The target is a UPF0149 family protein from Gammaproteobacteria.

Target sequence: MSKPLDFAALDAVVRQIERGGDTAEIHGSVCGALCVQRPEEIDLFMLVDAGVPARSRAPEGLKQLRDEALVSLQDEALGFAPLLPDDSHSLETRVEAMAAWCAGFLFGLSLKPGFDPRAMSDDAQEILTDFTELTRASFDPEEDGELEEVAYAELVEYVRVGVQLIYMELRPDPMPDPQRSRSVH

Starting minibinder sequence: MTPREELRAEARPLRRQLEPLRERFPGSFDGPNERFENRDSPFAELFAVLAEMEAEREARRRRRRRR

All the structures and binding outcomes here are computed predictions, and none has been measured.

The first candidate changes the binder's L to F at position 21 and R to A at position 22, leaving its predicted hold on the target about as it was. On the first helix, the new ring trades target A151 for V95 and A137, while alanine gives up salt bridges to target D130 and E133. The mutations may be harmless or may offset each other. The starting design remains the template.

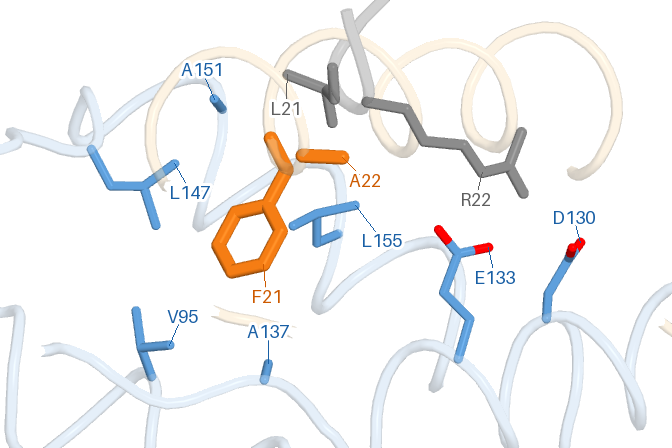
L to F at position 21 and R to A at position 22, with old side chains gray, new ones orange and target residues, including E133 and L155, blue. These views use one predicted model apiece and draw its polar contacts as dashes; only those that persist from model to model count as bonds in the text.

With S to L at position 28 and D to G at position 40, predicted engagement of the target intensifies greatly. Both sit in the loop between the binder's helices. Position 28 keeps its backbone hydrogen bond with target S138 and loses contact with L147, while position 40 has no steady partner before or after. These contacts don't explain the gain, though a change in the loop's preferred shape might. This candidate becomes the template.

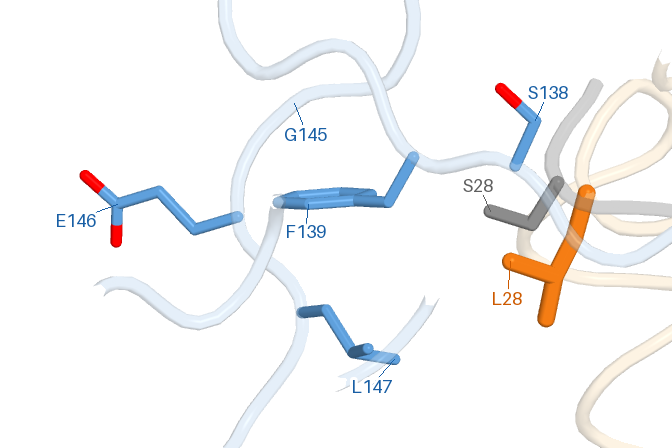
S to L at position 28, near target S138, F139 and L147.

Next to be modeled are F to Q at position 29 and F to V at position 47, which appear to impair binding severely. The loop's F29 lies against target E133, L134 and A137, whereas glutamine only grazes R136. On the second helix, valine loses the old ring's contact with target T132. Reduced aromatic packing is a plausible cause at either site, and the template stays.

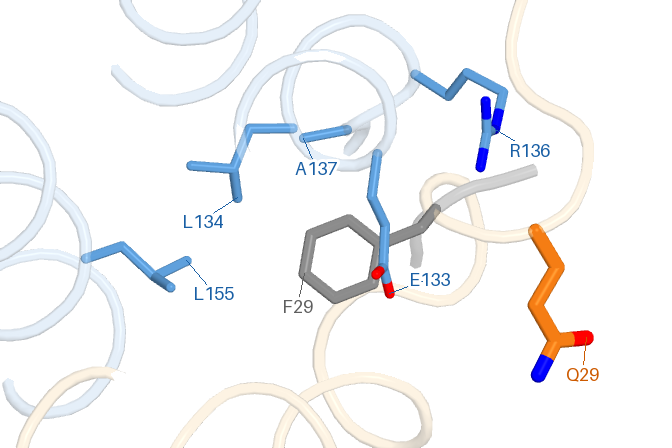
F to Q at position 29, beside target E133, L134, R136 and A137.

For L to V at position 28 with F to N at position 47, the prediction is greatly reduced binding. Valine preserves the backbone bond to target S138 and adds contact with D144, but asparagine loses target T132. The missing ring may be costly, or valine's branching near the backbone may suit the loop poorly. Neither mutation is kept.

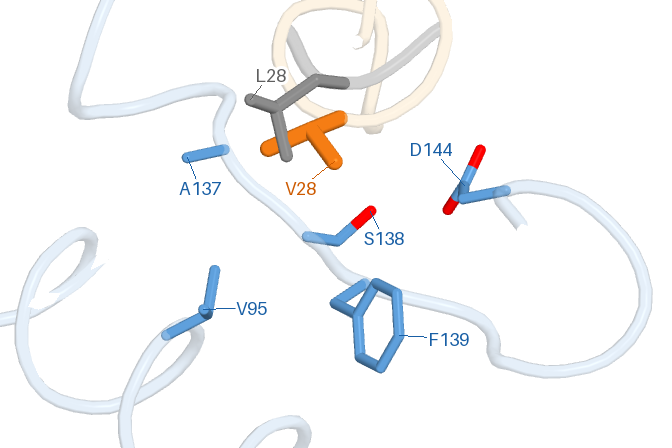
L to V at position 28, with target S138, F139 and D144.

Combining F to R at position 29 with F to A at position 47 gives a predicted loss of affinity. Arginine merely brushes target R136, alanine finds no steady partner, and binder L28 loses its backbone bond to target S138. A flexible charge and a methyl group seem poor substitutes for broad, nonpolar rings, though their effects can't be separated. The template is unchanged.

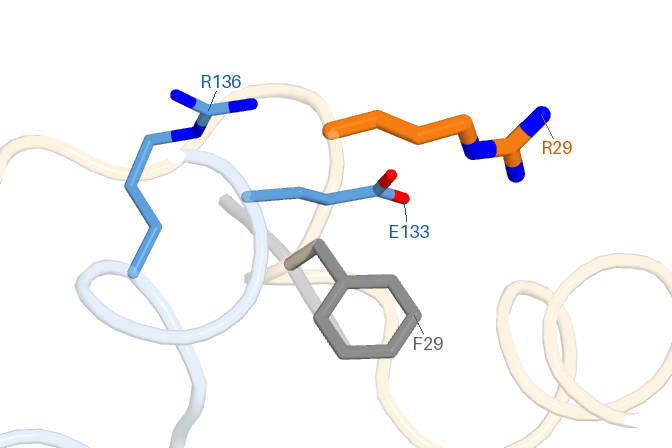
F to R at position 29, near target E133 and R136, with the old binder overlaid on the new pose.

One would expect a candidate with F to D at position 36 and E to Y at position 56 to bind more weakly than the template. The loop loses its ring against target A103 and T135, and the second helix loses a salt bridge to target R118. Neither replacement makes a lasting contact, so either loss could matter, and both mutations are dropped.

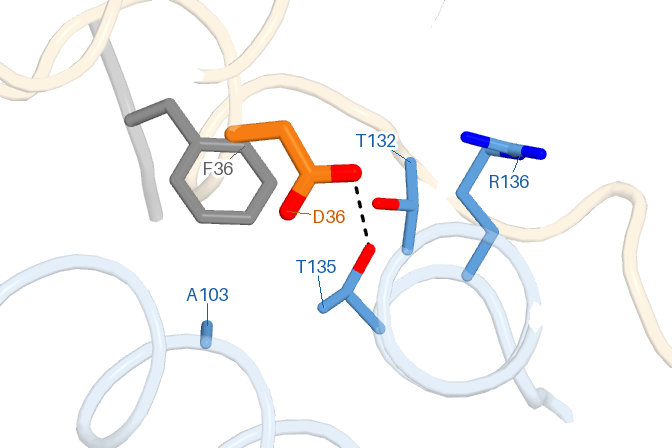
F to D at position 36, near target A103 and T135.

Changing F to A at position 36 and L to F at position 46 leaves the modeled grip about the same. Position 36 again lets go of target A103 and T135. On the second helix, F46 retains target S110, F115 and P117 and exchanges L109 for L106. Either the ring at 36 is dispensable or the larger residue at 46 compensates. The template stays.

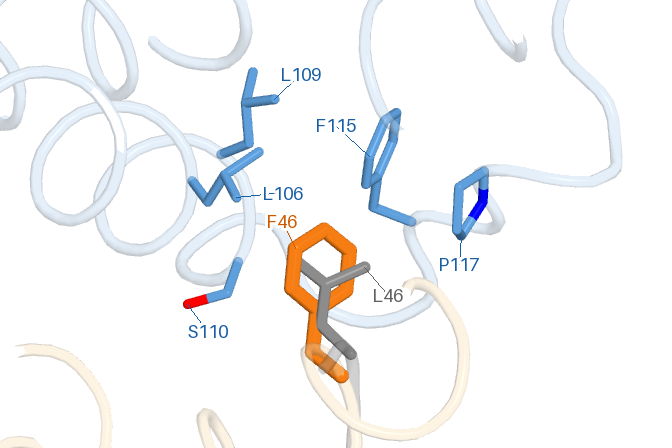
L to F at position 46, among target L106, L109, S110, F115 and P117.

With L to M at position 18 and R to Y at position 39, computed engagement strengthens. On the first helix, flexible methionine keeps target D130 and Y158 and also reaches the nonpolar L134. In the loop, tyrosine replaces a salt bridge to target E25 with a hydrogen bond, stays against F107 and adds A103. Fuller packing at either position could explain the improvement, and both mutations enter the template.

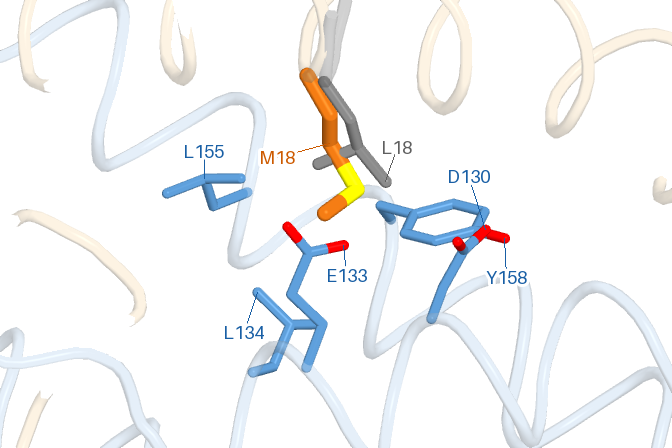
L to M at position 18, beside target D130, L134 and Y158.

The next model carries L to A at position 7 and L to F at position 21, and binding appears to suffer badly. Early in the first helix, L7 nestles among target L78, V161, Q164, L165 and M168, but alanine reaches only L165. Binder F21 keeps leucine's partners and adds target E154. Since F21 is tolerated in an earlier pairing, uncovering the hydrophobic patch at position 7 is the likelier cause. Neither mutation carries forward.

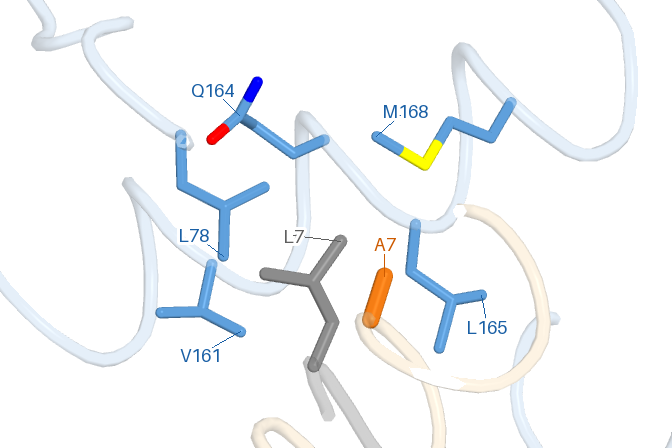
L to A at position 7, facing target L78, V161, Q164, L165 and M168.

For L to V at position 14 and R to L at position 24, both on the first helix, the prediction is much weaker binding. The shorter valine keeps target E157 and Y158 but loses E154 and V161. Leucine cannot reproduce arginine's salt bridge to target E148 and only skims L147. Lost reach and lost charge pairing may both contribute, and the template stands.

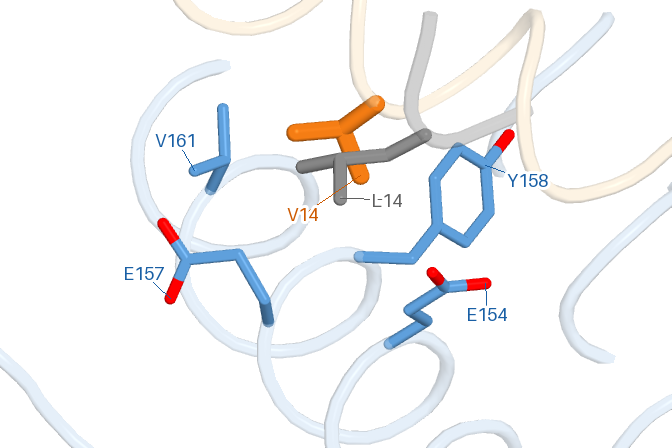
L to V at position 14, with target E154, E157, Y158 and V161.

Pairing L to W at position 50 with E to R at position 52 lowers predicted affinity. On the second helix, bulky tryptophan gains target L109 and T132 but loses L128. At position 52, a salt bridge with target R118 gives way to neighboring positive charges. Repulsion is a reasonable suspect, although the large ring may also fit poorly. The candidate is set aside.

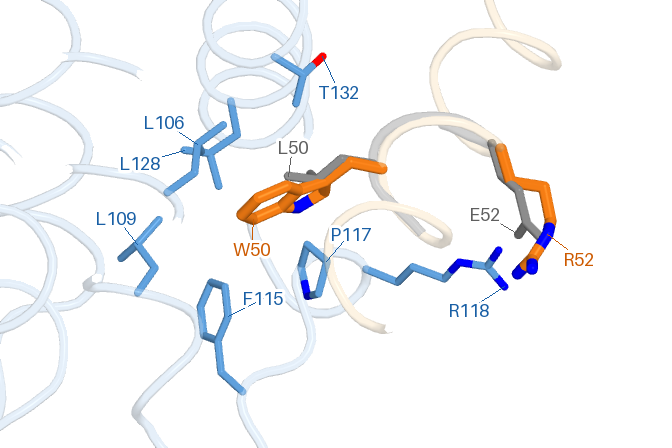
L to W at position 50 and E to R at position 52, near target L106, P117, R118 and L128.

A candidate with R to A at position 15 and F to Y at position 47 is expected to bind more tightly than the template. Tyrosine preserves the ring's contacts with target L106 and T132 while adding hydrogen bonds to T135, R136 and the backbone of T132. On the first helix, alanine still touches target Y158 but gives up a hydrogen bond to it and a salt bridge to E126. The new hydroxyl offers an appealing explanation, though it isn't tested alone. Both mutations join the template.

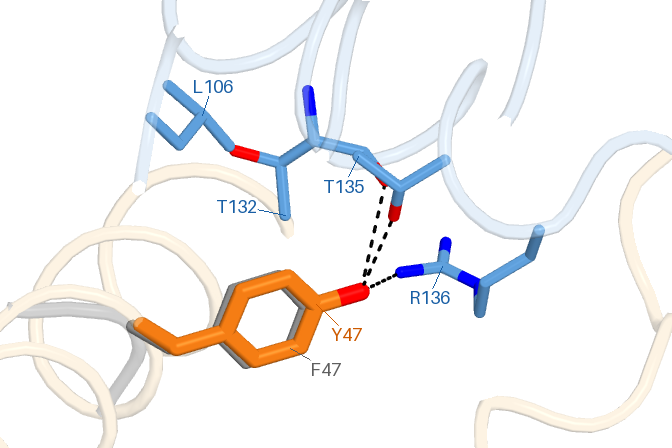
F to Y at position 47, among target L106, T132, T135 and R136.

Changing P to G at position 42 and R to M at position 57 leaves the predicted hold essentially unchanged. At one end of the second helix, position 42 hardly meets target S110 in either form. Farther along, methionine keeps target E126 but loses T129 and the salt bridge to D122, suggesting that this bridge is not essential. The template stays as it is.

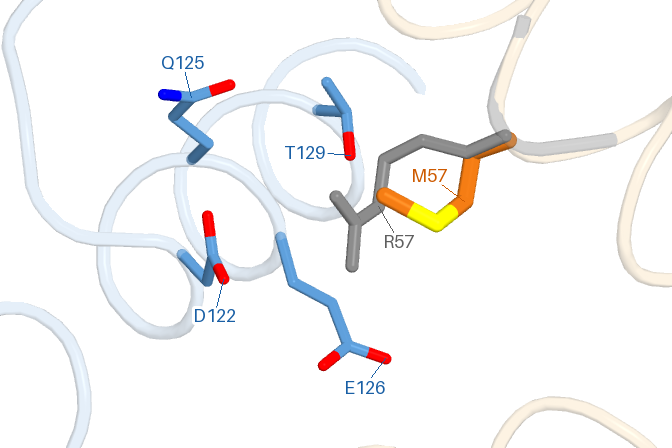
R to M at position 57, near target D122, E126 and T129.

With L to A at position 14 and Q to F at position 17, modeled engagement falls sharply. Alanine retains target Y158 but loses E157 and V161. A helical turn away, phenylalanine keeps target E154 and adds A151. This echoes the valine result and suggests that position 14 needs leucine's reach, although each shortening comes with another mutation. Neither change is adopted.

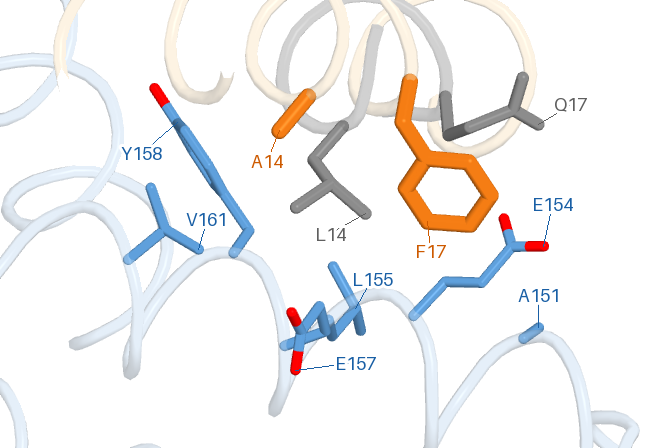
L to A at position 14 and Q to F at position 17, along target A151, E154, Y158 and V161.

Modeling P to E at position 3 with V to L at position 49 suggests little effect on binding. Near the binder's N terminus, glutamate keeps target M168 and adds L78 and E76, though E76 shares its negative charge. On the second helix, leucine extends from target P117 to R118. The extra contact may be too peripheral to help, or repulsion may cancel it. The template is retained.

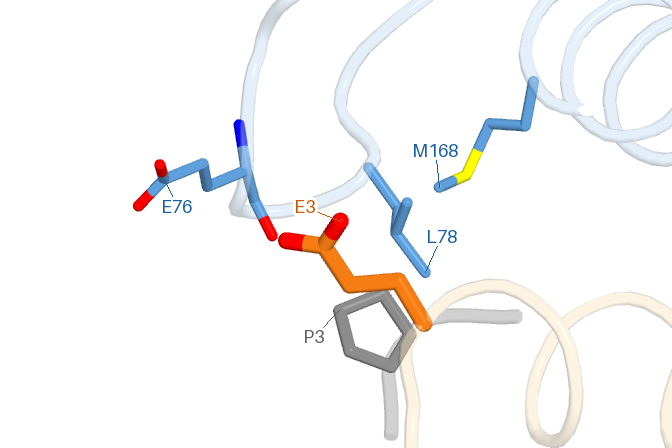
P to E at position 3, beside target E76, L78 and M168.

For N to T at position 38 and L to A at position 50, the prediction is reduced binding. Loop position 38 makes no lasting target contact either way. Alanine at 50 keeps target T132 but loses L106, P117 and L128, so thinner hydrophobic packing is the more direct explanation. These mutations are left behind.

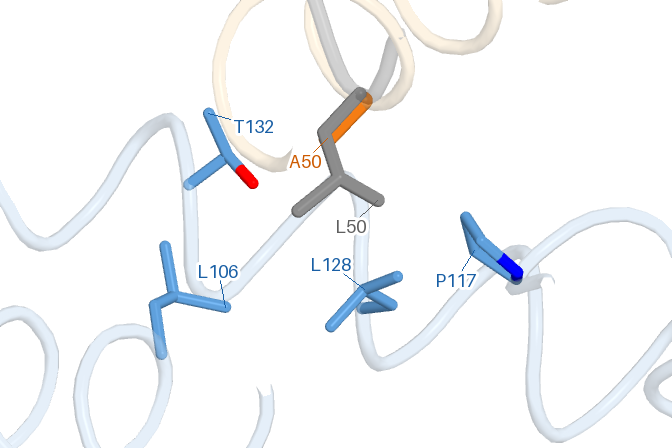
L to A at position 50, facing target L106, P117, L128 and T132.

Putting Y to R at position 39 together with M to Q at position 53 brings a predicted drop in affinity. Arginine restores the salt bridge to target E25 but loses A103. On the second helix, glutamine hydrogen bonds to target Q125, replacing methionine's spread across P117, R118, Q125 and T129. The new polar interactions apparently don't repay the lost packing, and the template stands.

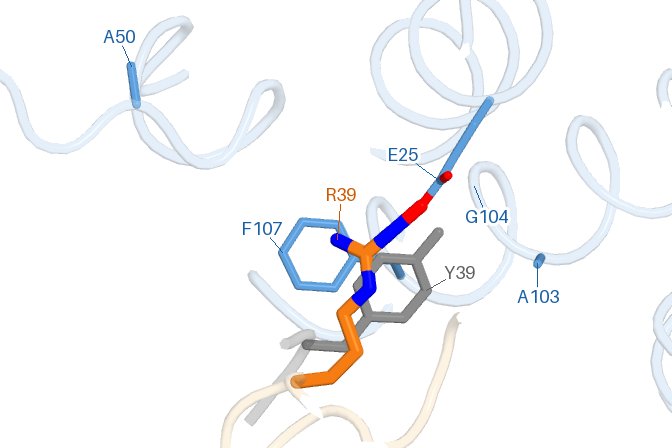
Y to R at position 39, near target E25, A103 and F107.

The best design overall carries R to A at position 15, L to M at position 18, S to L at position 28, R to Y at position 39, D to G at position 40 and F to Y at position 47. It is predicted to bind far better than the starting design, with a confidently modeled interface.

Final sequence: MTPREELRAEARPLARQMEPLRERFPGLFDGPNERFENYGSPFAELYAVLAEMEAEREARRRRRRRR

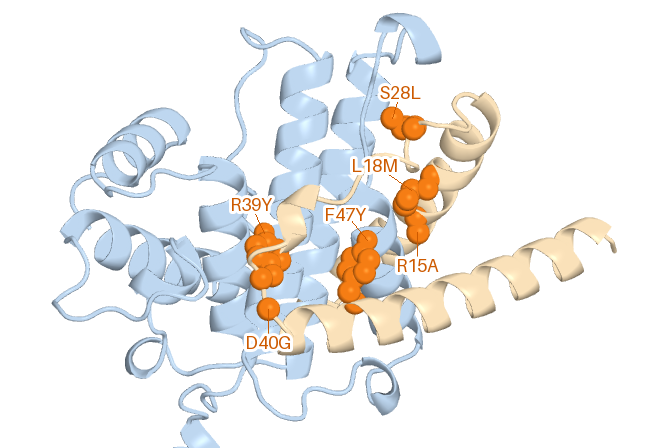
The whole final complex, with the target pale blue, the binder pale orange and side chains that differ from the start shown as orange spheres.

For this target, the predictions favor nonpolar side chains with enough reach along both binder helices. On the first, L7 covers the patch around target L165 and M168, L14 lies against target Y158 and V161, and M18 reaches target L134. On the second, L46, L50 and M53 gather around target P117. Tyrosines at binder positions 39 and 47 combine ring packing with hydrogen bonds. The favored loop keeps F29 against the target and pairs L28 with G40, a combination whose benefit the contacts leave unexplained.

Because the mutations come in pairs, advice on single positions is an inference. The predictions argue against shortening binder L7 or L14, removing the rings at 29 and 47, making position 50 tiny or very bulky, or trading the packing at 39 and 53 for more polar side chains. They also favor keeping binder positions 52 and 56 acidic, and avoiding a positive charge beside target R118.